A binder for the acyl carrier protein of Micromonosporaceae faces a mixed surface, where exposed leucines lie among acidic side chains on a largely helical site. The chemical problem is to cover the hydrocarbon while leaving the neighbouring charges access to water or to suitable partners.

The target sequence is: MSTDELLALIAAGIADVTGRPAPALTVDADLAALGLDSLQALELVAWAEERLRVRVPDEELATIRSIGDLSGVLAARLPAGTP

The starting design, an 80-residue minibinder, is: SRSPRLIELILKEVISQFRDALEAGDEEAIDELLSKKQVQEAFRELEESEEYDEIVEELLEEFEEEIVEEVFERLAERLQ

Modelled complex:
């Protein structure tokens, strides 16, 4: 899975969690600046985990502040050779 | 309905924020936190969950029983 594909997935998740279309995403955009509170960020992580069939360890959840943080922890869990 | 993992994650965050707001004496923050629809829905779903005991055990590993019980009591009152 490319970085662009992962960002598109995250944008879909933001739209699902907030009920509004996501703006164009950059890796350094903070989730809070995009309008997600801490609970919505957890919903977003769970939403992405389900679609990607991955599990982010609980200790890494606290490190997620930006789109890049989220995409990084998700990408680290994707199996080799899987998009 | 929310998965057991999501219920646990939401409630851990709620209890953490509740504790911080309580220490700050910020009752307005407490009221805002506990009035959020997703918080009340997660608590209702916990009460109906087959994994209730397992989730509560996870909360008690991280938080004191007194604070967990206070949050649950206040949430239960708001669902009435």
């Amino acid at each position: 899975m490319s970085t662009d594909e992962l960002l598109a997935l995250i944008a879909a998740g933001i739209a699902d969690v907030t009920g509004r279309p996501a703006p164009a995403l950059t890796v350094d955009a903070d989730l809070a600046a995009l309008g997600l509170d801490s609970l919505q960020a957890l919903e977003l992580v769970a939403w992405a985990e389900e679609r990607l069939r991955v599990r982010v360890p609980d200790e890494e959840l606290a490190t997620i502040r930006s789109i890049g943080d989220l995409s990084g922890v998700l990408a680290a869990r994707l199996p080799a050779g899987t998009p | 309905s929310r998965s057991p993992r999501l219920i646990e994650l939401i409630l851990k965050e709620v209890i953490s924020q509740f504790r911080d707001a309580l220490e700050a004496g910020d009752e307005e923050a407490i009221d805002e936190l506990l009035s959020k629809k997703q918080v009340q829905e997660a608590f209702r779903e916990l009460e109906e969950s087959e994994e209730y005991d397992e989730i509560v055990e996870e909360l008690l590993e991280e938080f004191e029983e007194e604070i967990v019980e206070e949050v649950f009591e206040r949430l239960a009152e708001r669902l009435q």

Every structure and effect described here comes from a computational model of the interface, and none has been confirmed by experiment. Each mutant is made from, and compared with, the best binder so far, called the incumbent.

The first mutant combines Ile10→Leu in helix 1 with Lys37→Arg in helix 3, and predicted affinity increases. Isoleucine only grazes target Leu39 and Leu42, whereas leucine settles against Leu39, perhaps because it branches farther from the backbone. Position 37 has no persistent target contact in either form. Both mutations pass into the new incumbent.

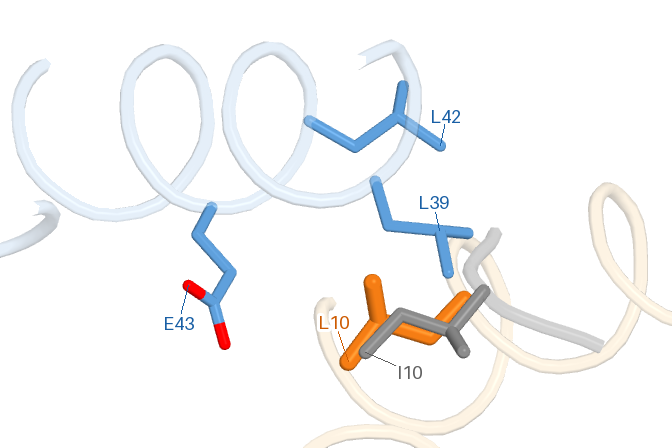
Ile10→Leu is shown beside target Leu39, Leu42 and Glu43, with the old side chain gray, the new one orange and target residues blue. In every panel, a dashed line is a polar contact in that particular model; some don't hold up in repeat predictions, and the text doesn't count them.

With Arg5→Trp in helix 1, predicted affinity decreases sharply. The arginine forms salt bridges with target Glu49 and Asp58, hydrogen-bonds to the Val56 backbone and lies against Arg55 despite their like charges. Tryptophan cannot reproduce this charged network, which probably explains why the mutant has no reliably modelled binding mode.

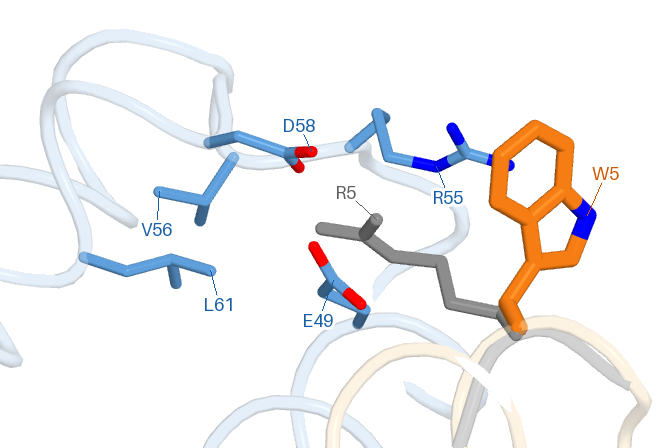
Arg5→Trp is overlaid on the earlier pose among target Glu49, Arg55, Val56, Asp58 and Leu61.

Glu47→Val, in helix 3, is predicted to be neutral. Neither side chain engages the target consistently, so removing the charge appears to matter little. The incumbent keeps its glutamate.

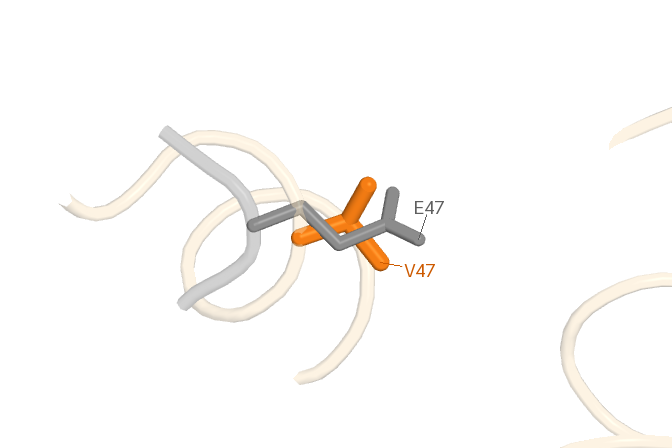
Glu47→Val is shown with no target residue near enough to draw.

In helix 4, Glu57→Ala leaves predicted affinity essentially unchanged. This position also lacks a lasting target partner before or after mutation, and the alanine is not retained.

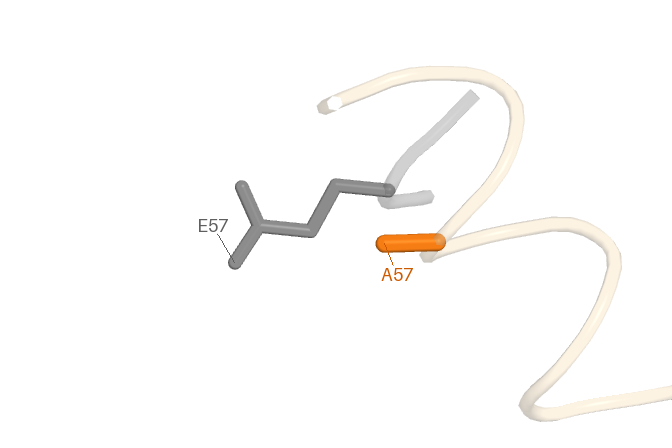
Glu57→Ala appears with no target residue in range.

The reversion Leu10→Ile underperforms in silico. Position 10 again merely brushes target Leu39 and Leu42, and a new contact between binder Leu9 and target Leu42 does not compensate. Because binder Arg37 stays in place, this comparison isolates the predicted benefit of leucine. The two residues are isomers, so shape is the likely reason.

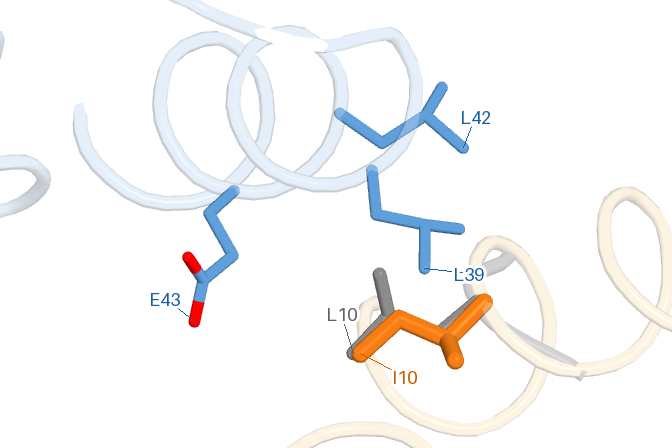
Leu10→Ile is shown near target Leu39, Leu42 and Glu43.

Pairing Arg2→Tyr, in the N-terminal loop, with Leu6→Val, in helix 1, is predicted to be harmful. Tyrosine exchanges a salt bridge to target Glu43 for a hydrogen bond and packing with the same residue. The shorter valine still meets target Ala46 but loses leucine's contact with Glu43. Either change could account for the decline, and the pair is discarded.

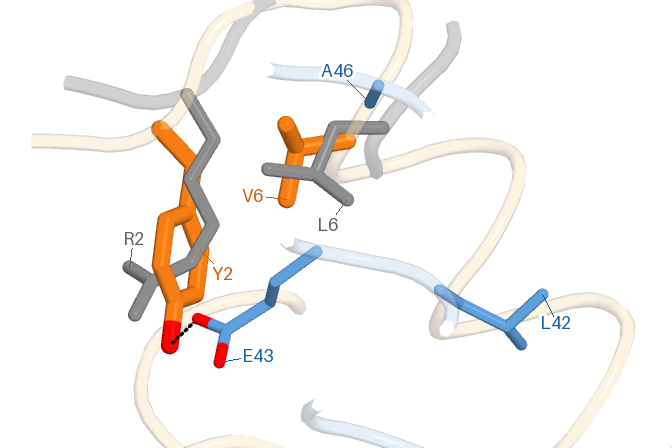
Leu6→Val and Arg2→Tyr are shown with target Leu42, Glu43 and Ala46.

When Leu10→Ile accompanies Glu47→Ile, predicted affinity decreases. Position 47 remains disengaged, while position 10 loosens its contact with target Leu39. The earlier single reversion suggests that isoleucine at position 10 is enough to explain the loss.

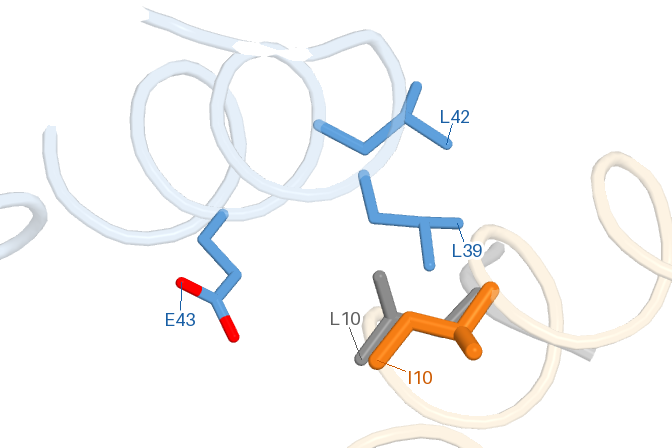
Leu10→Ile faces target Leu39, Leu42 and Glu43.

The helix 1 double mutant Arg5→Asn and Glu13→Leu is predicted to be strongly deleterious, and the model cannot place it with confidence. Asparagine is neutral and probably too short to span target Glu49 and Asp58. Binder Glu13 rests against target Leu39 and Leu42 in the incumbent, and the effect of replacing it cannot be separated out. Still, the result resembles the previous loss of Arg5.

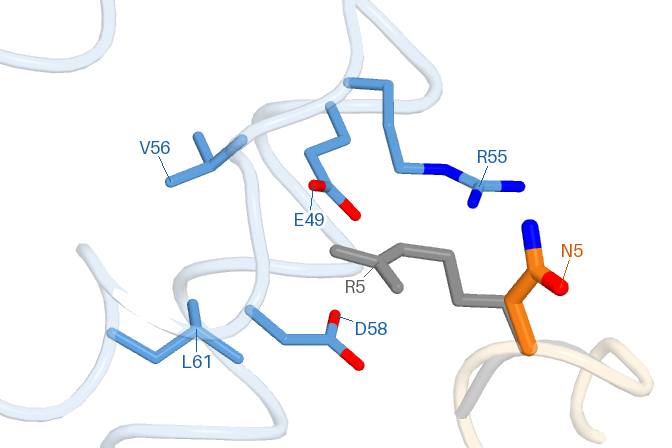
Arg5→Asn is superimposed on the earlier pose beside target Glu49, Arg55, Val56, Asp58 and Leu61.

Leu6→Pro with Leu9→Phe, also in helix 1, underperforms badly in silico and yields no dependable arrangement of the complex. In the incumbent, Leu6 covers target Glu43 and Ala46, and Leu9 meets target Leu61. Proline lacks the amide hydrogen used in helical bonding and may distort the helix, while phenylalanine may crowd its neighbours.

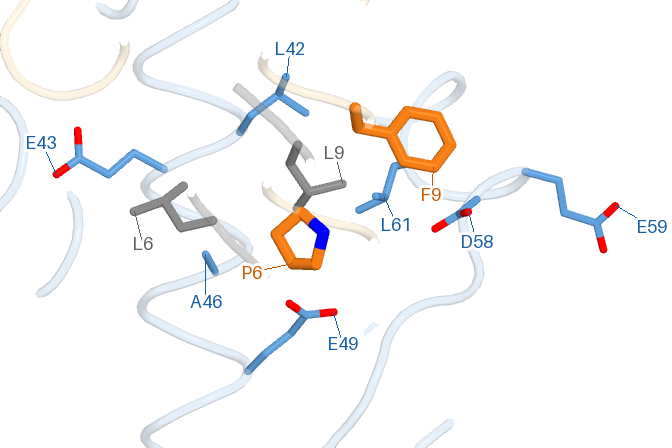
Leu6→Pro and Leu9→Phe appear among target residues including Leu42, Glu43, Ala46 and Leu61.

For Leu10→Trp together with the loop mutation Lys36→Arg, predicted affinity decreases steeply. The incumbent's Leu10 sits against target Leu39 and its Lys36 pairs with target Asp37, but the mutant's placement is too uncertain to assign contacts. Arginine preserves the charge, making the bulky indole the likelier, though unproven, cause.

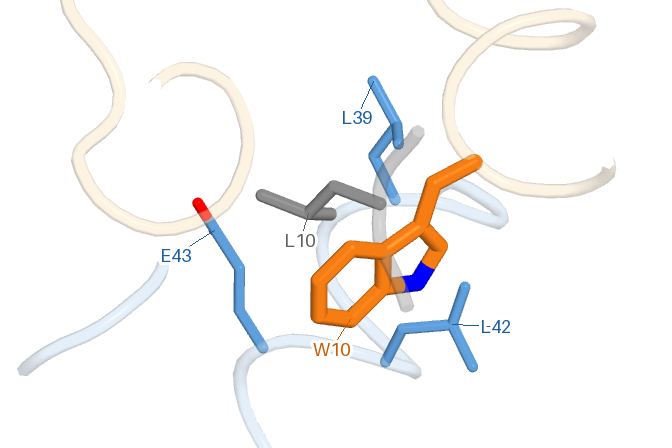
Leu10→Trp is shown with target Leu39, Leu42 and Glu43.

Combining Leu6→Arg with Lys36→Arg is predicted to be very harmful. Arg6 keeps the packing against target Glu43 and Ala46 and adds salt bridges to Asp16 and Glu43. Arg36 still pairs with target Asp37 and now touches target Leu39, a contact that binder Gln38 loses. These contacts do not readily explain so large a decline. One possibility is that stripping water from a charge at position 6 costs more than the bridges return.

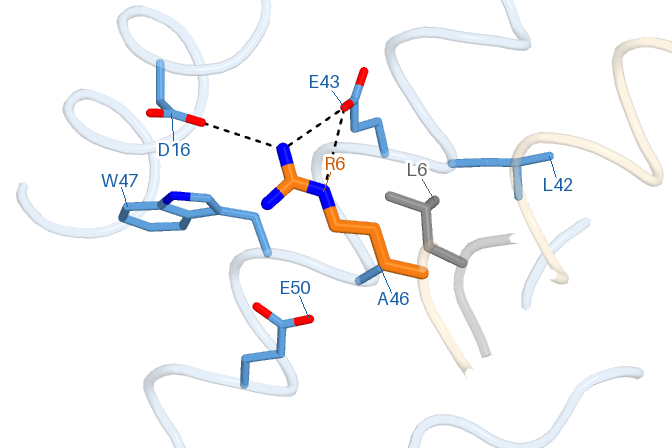
Leu6→Arg is drawn among target Asp16, Leu42, Glu43, Ala46, Trp47 and Glu50.

The helix 1 charge reversal Glu8→Arg is predicted to be beneficial. Glutamate holds a negative charge near target Asp58, whereas arginine forms a salt bridge with it, plausibly turning repulsion into attraction. Binder Leu10 also gains contact with target Leu42. This mutant becomes the incumbent, carrying Arg8 alongside Leu10 and Arg37.

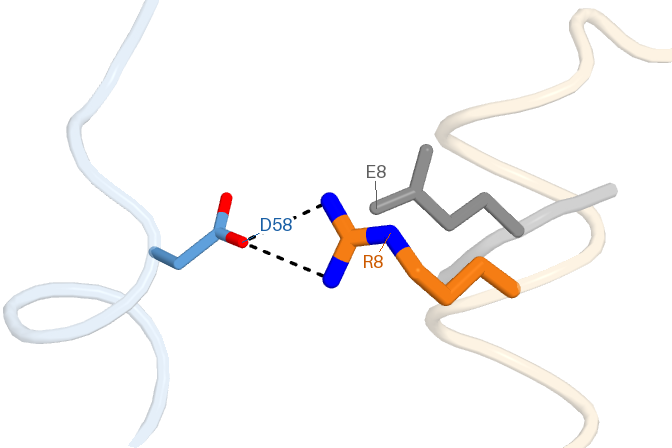
Glu8→Arg is shown opposite target Asp58.

Leu9→Lys with Leu10→Phe underperforms in silico by a wide margin. Position 9 still touches target Leu61, and position 10 still touches target Leu39, Leu42 and Glu43, so the contacts offer no explanation. A charged amine may be poorly suited to the first location, or a rigid ring to the second.

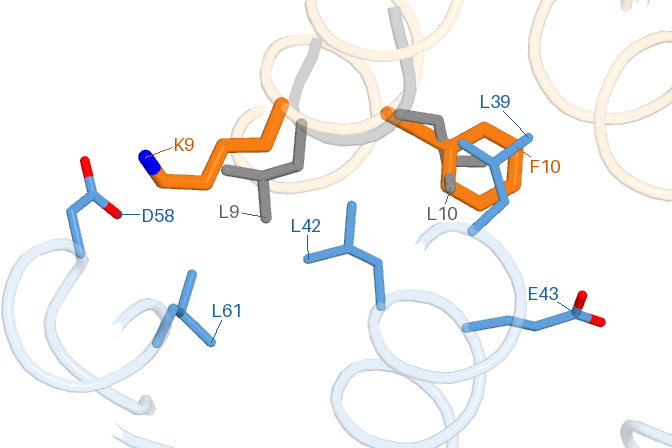
Leu9→Lys and Leu10→Phe appear with target Leu39, Leu42, Glu43, Asp58 and Leu61.

Leu6→Asn and Val14→Ile, both in helix 1, are together predicted to be deleterious. Position 14 maintains its contact with target Leu39, but asparagine at position 6 keeps only target Ala46 and gives up Glu43. Valine loses the same contact, which suggests that leucine's reach matters, although neither replacement is tested alone.

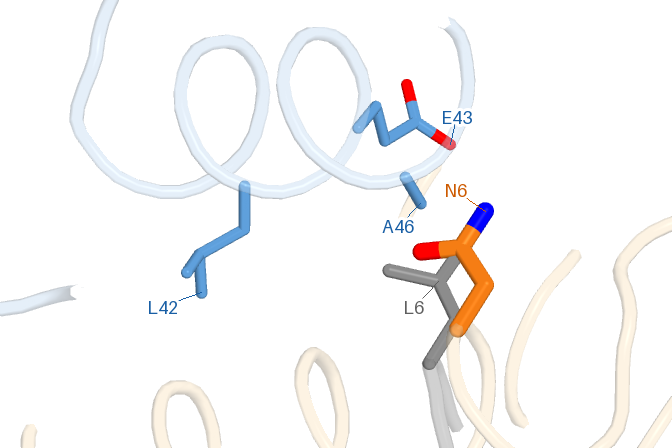
Leu6→Asn is shown beside target Leu42, Glu43 and Ala46.

With Leu10→Met and Lys36→Ile, predicted affinity decreases. Methionine stays against target Leu39 and Glu43, but both it and binder Glu13 lose touch with target Leu42. Isoleucine at position 36 trades the salt bridge to target Asp37 for packing against Leu39. Poorer coverage and the missing ion pair may both contribute.

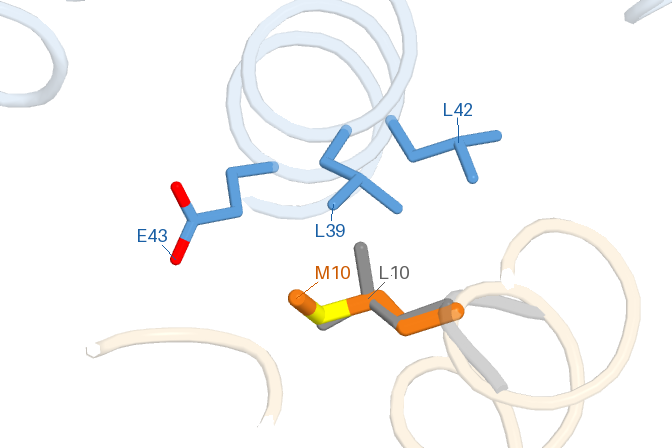
Leu10→Met is drawn near target Leu39, Leu42 and Glu43.

Arg2→Tyr combined with Val39→Thr, in helix 3, outperforms the incumbent in silico, and both mutations are kept. Tyrosine again replaces the salt bridge to target Glu43 with a hydrogen bond and packing, while binder residue 39 only skims target Leu39 in either form. Elsewhere, binder Arg37 now bridges to target Glu43 and hydrogen-bonds to the backbone of target Val17. Binder Lys36 gains contact with target Leu39, and binder Leu10 releases target Glu43. The gain may come from this rearrangement and cannot be assigned to either mutation alone, but it makes Leu6→Val the stronger suspect in the earlier tyrosine mutant.

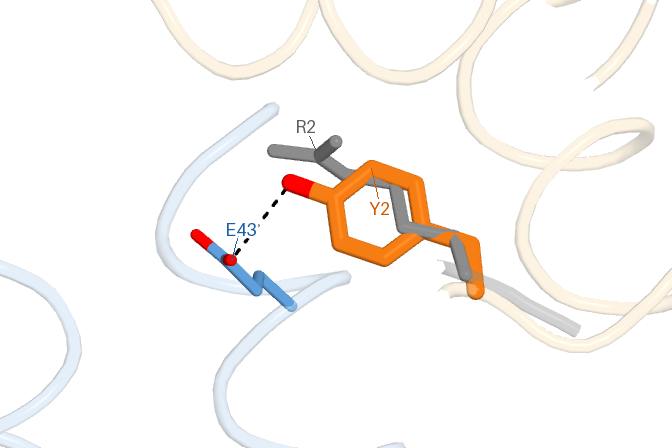
Arg2→Tyr is shown next to target Glu43.

This mutant is the best design overall, with predicted affinity far above that of the start. It carries Arg2→Tyr, Glu8→Arg, Ile10→Leu, Lys37→Arg and Val39→Thr, and its interface is modelled with confidence.

Its sequence is: SYSPRLIRLLLKEVISQFRDALEAGDEEAIDELLSKRQTQEAFRELEESEEYDEIVEELLEEFEEEIVEEVFERLAERLQ

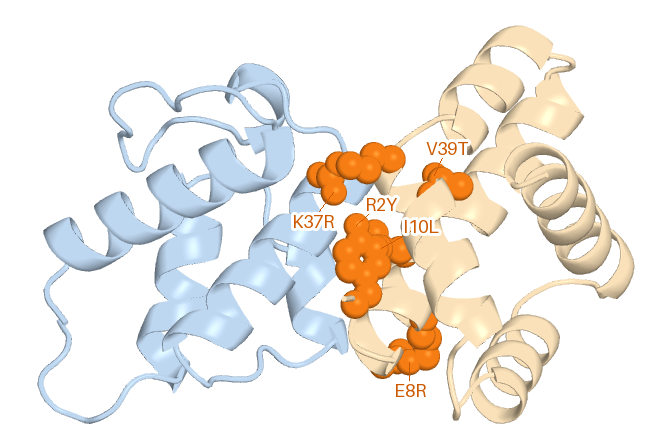
The whole final complex shows the target in pale blue and the binder in pale orange, with side chains that differ from the start as orange spheres.

For this target, the predictions favor a binder helix with leucines at positions 6, 9 and 10, which together cover target Leu39, Leu42, Glu43, Ala46 and Leu61. They also favor positive partners for the target's acids: binder Arg5 for Glu49 and Asp58, Arg8 for Asp58, Lys36 for Asp37 and, in the final arrangement, Arg37 for Glu43. Binder Tyr2 and Gln38 offer hydrogen bonds to target Glu43, binder Glu13 and Gln17 do so to target Ser38, and binder Val14 adds cover over target Leu39, though their individual contributions are untested.

The predictions disfavor replacing Arg5, placing an acid at position 8 and using β-branched isoleucine at position 10. Double mutants argue more tentatively against proline, shorter or charged residues at position 6, lysine at position 9, and aromatic rings at positions 9 and 10. Changes away from the interface, at binder positions 47 and 57, offer no predicted gain.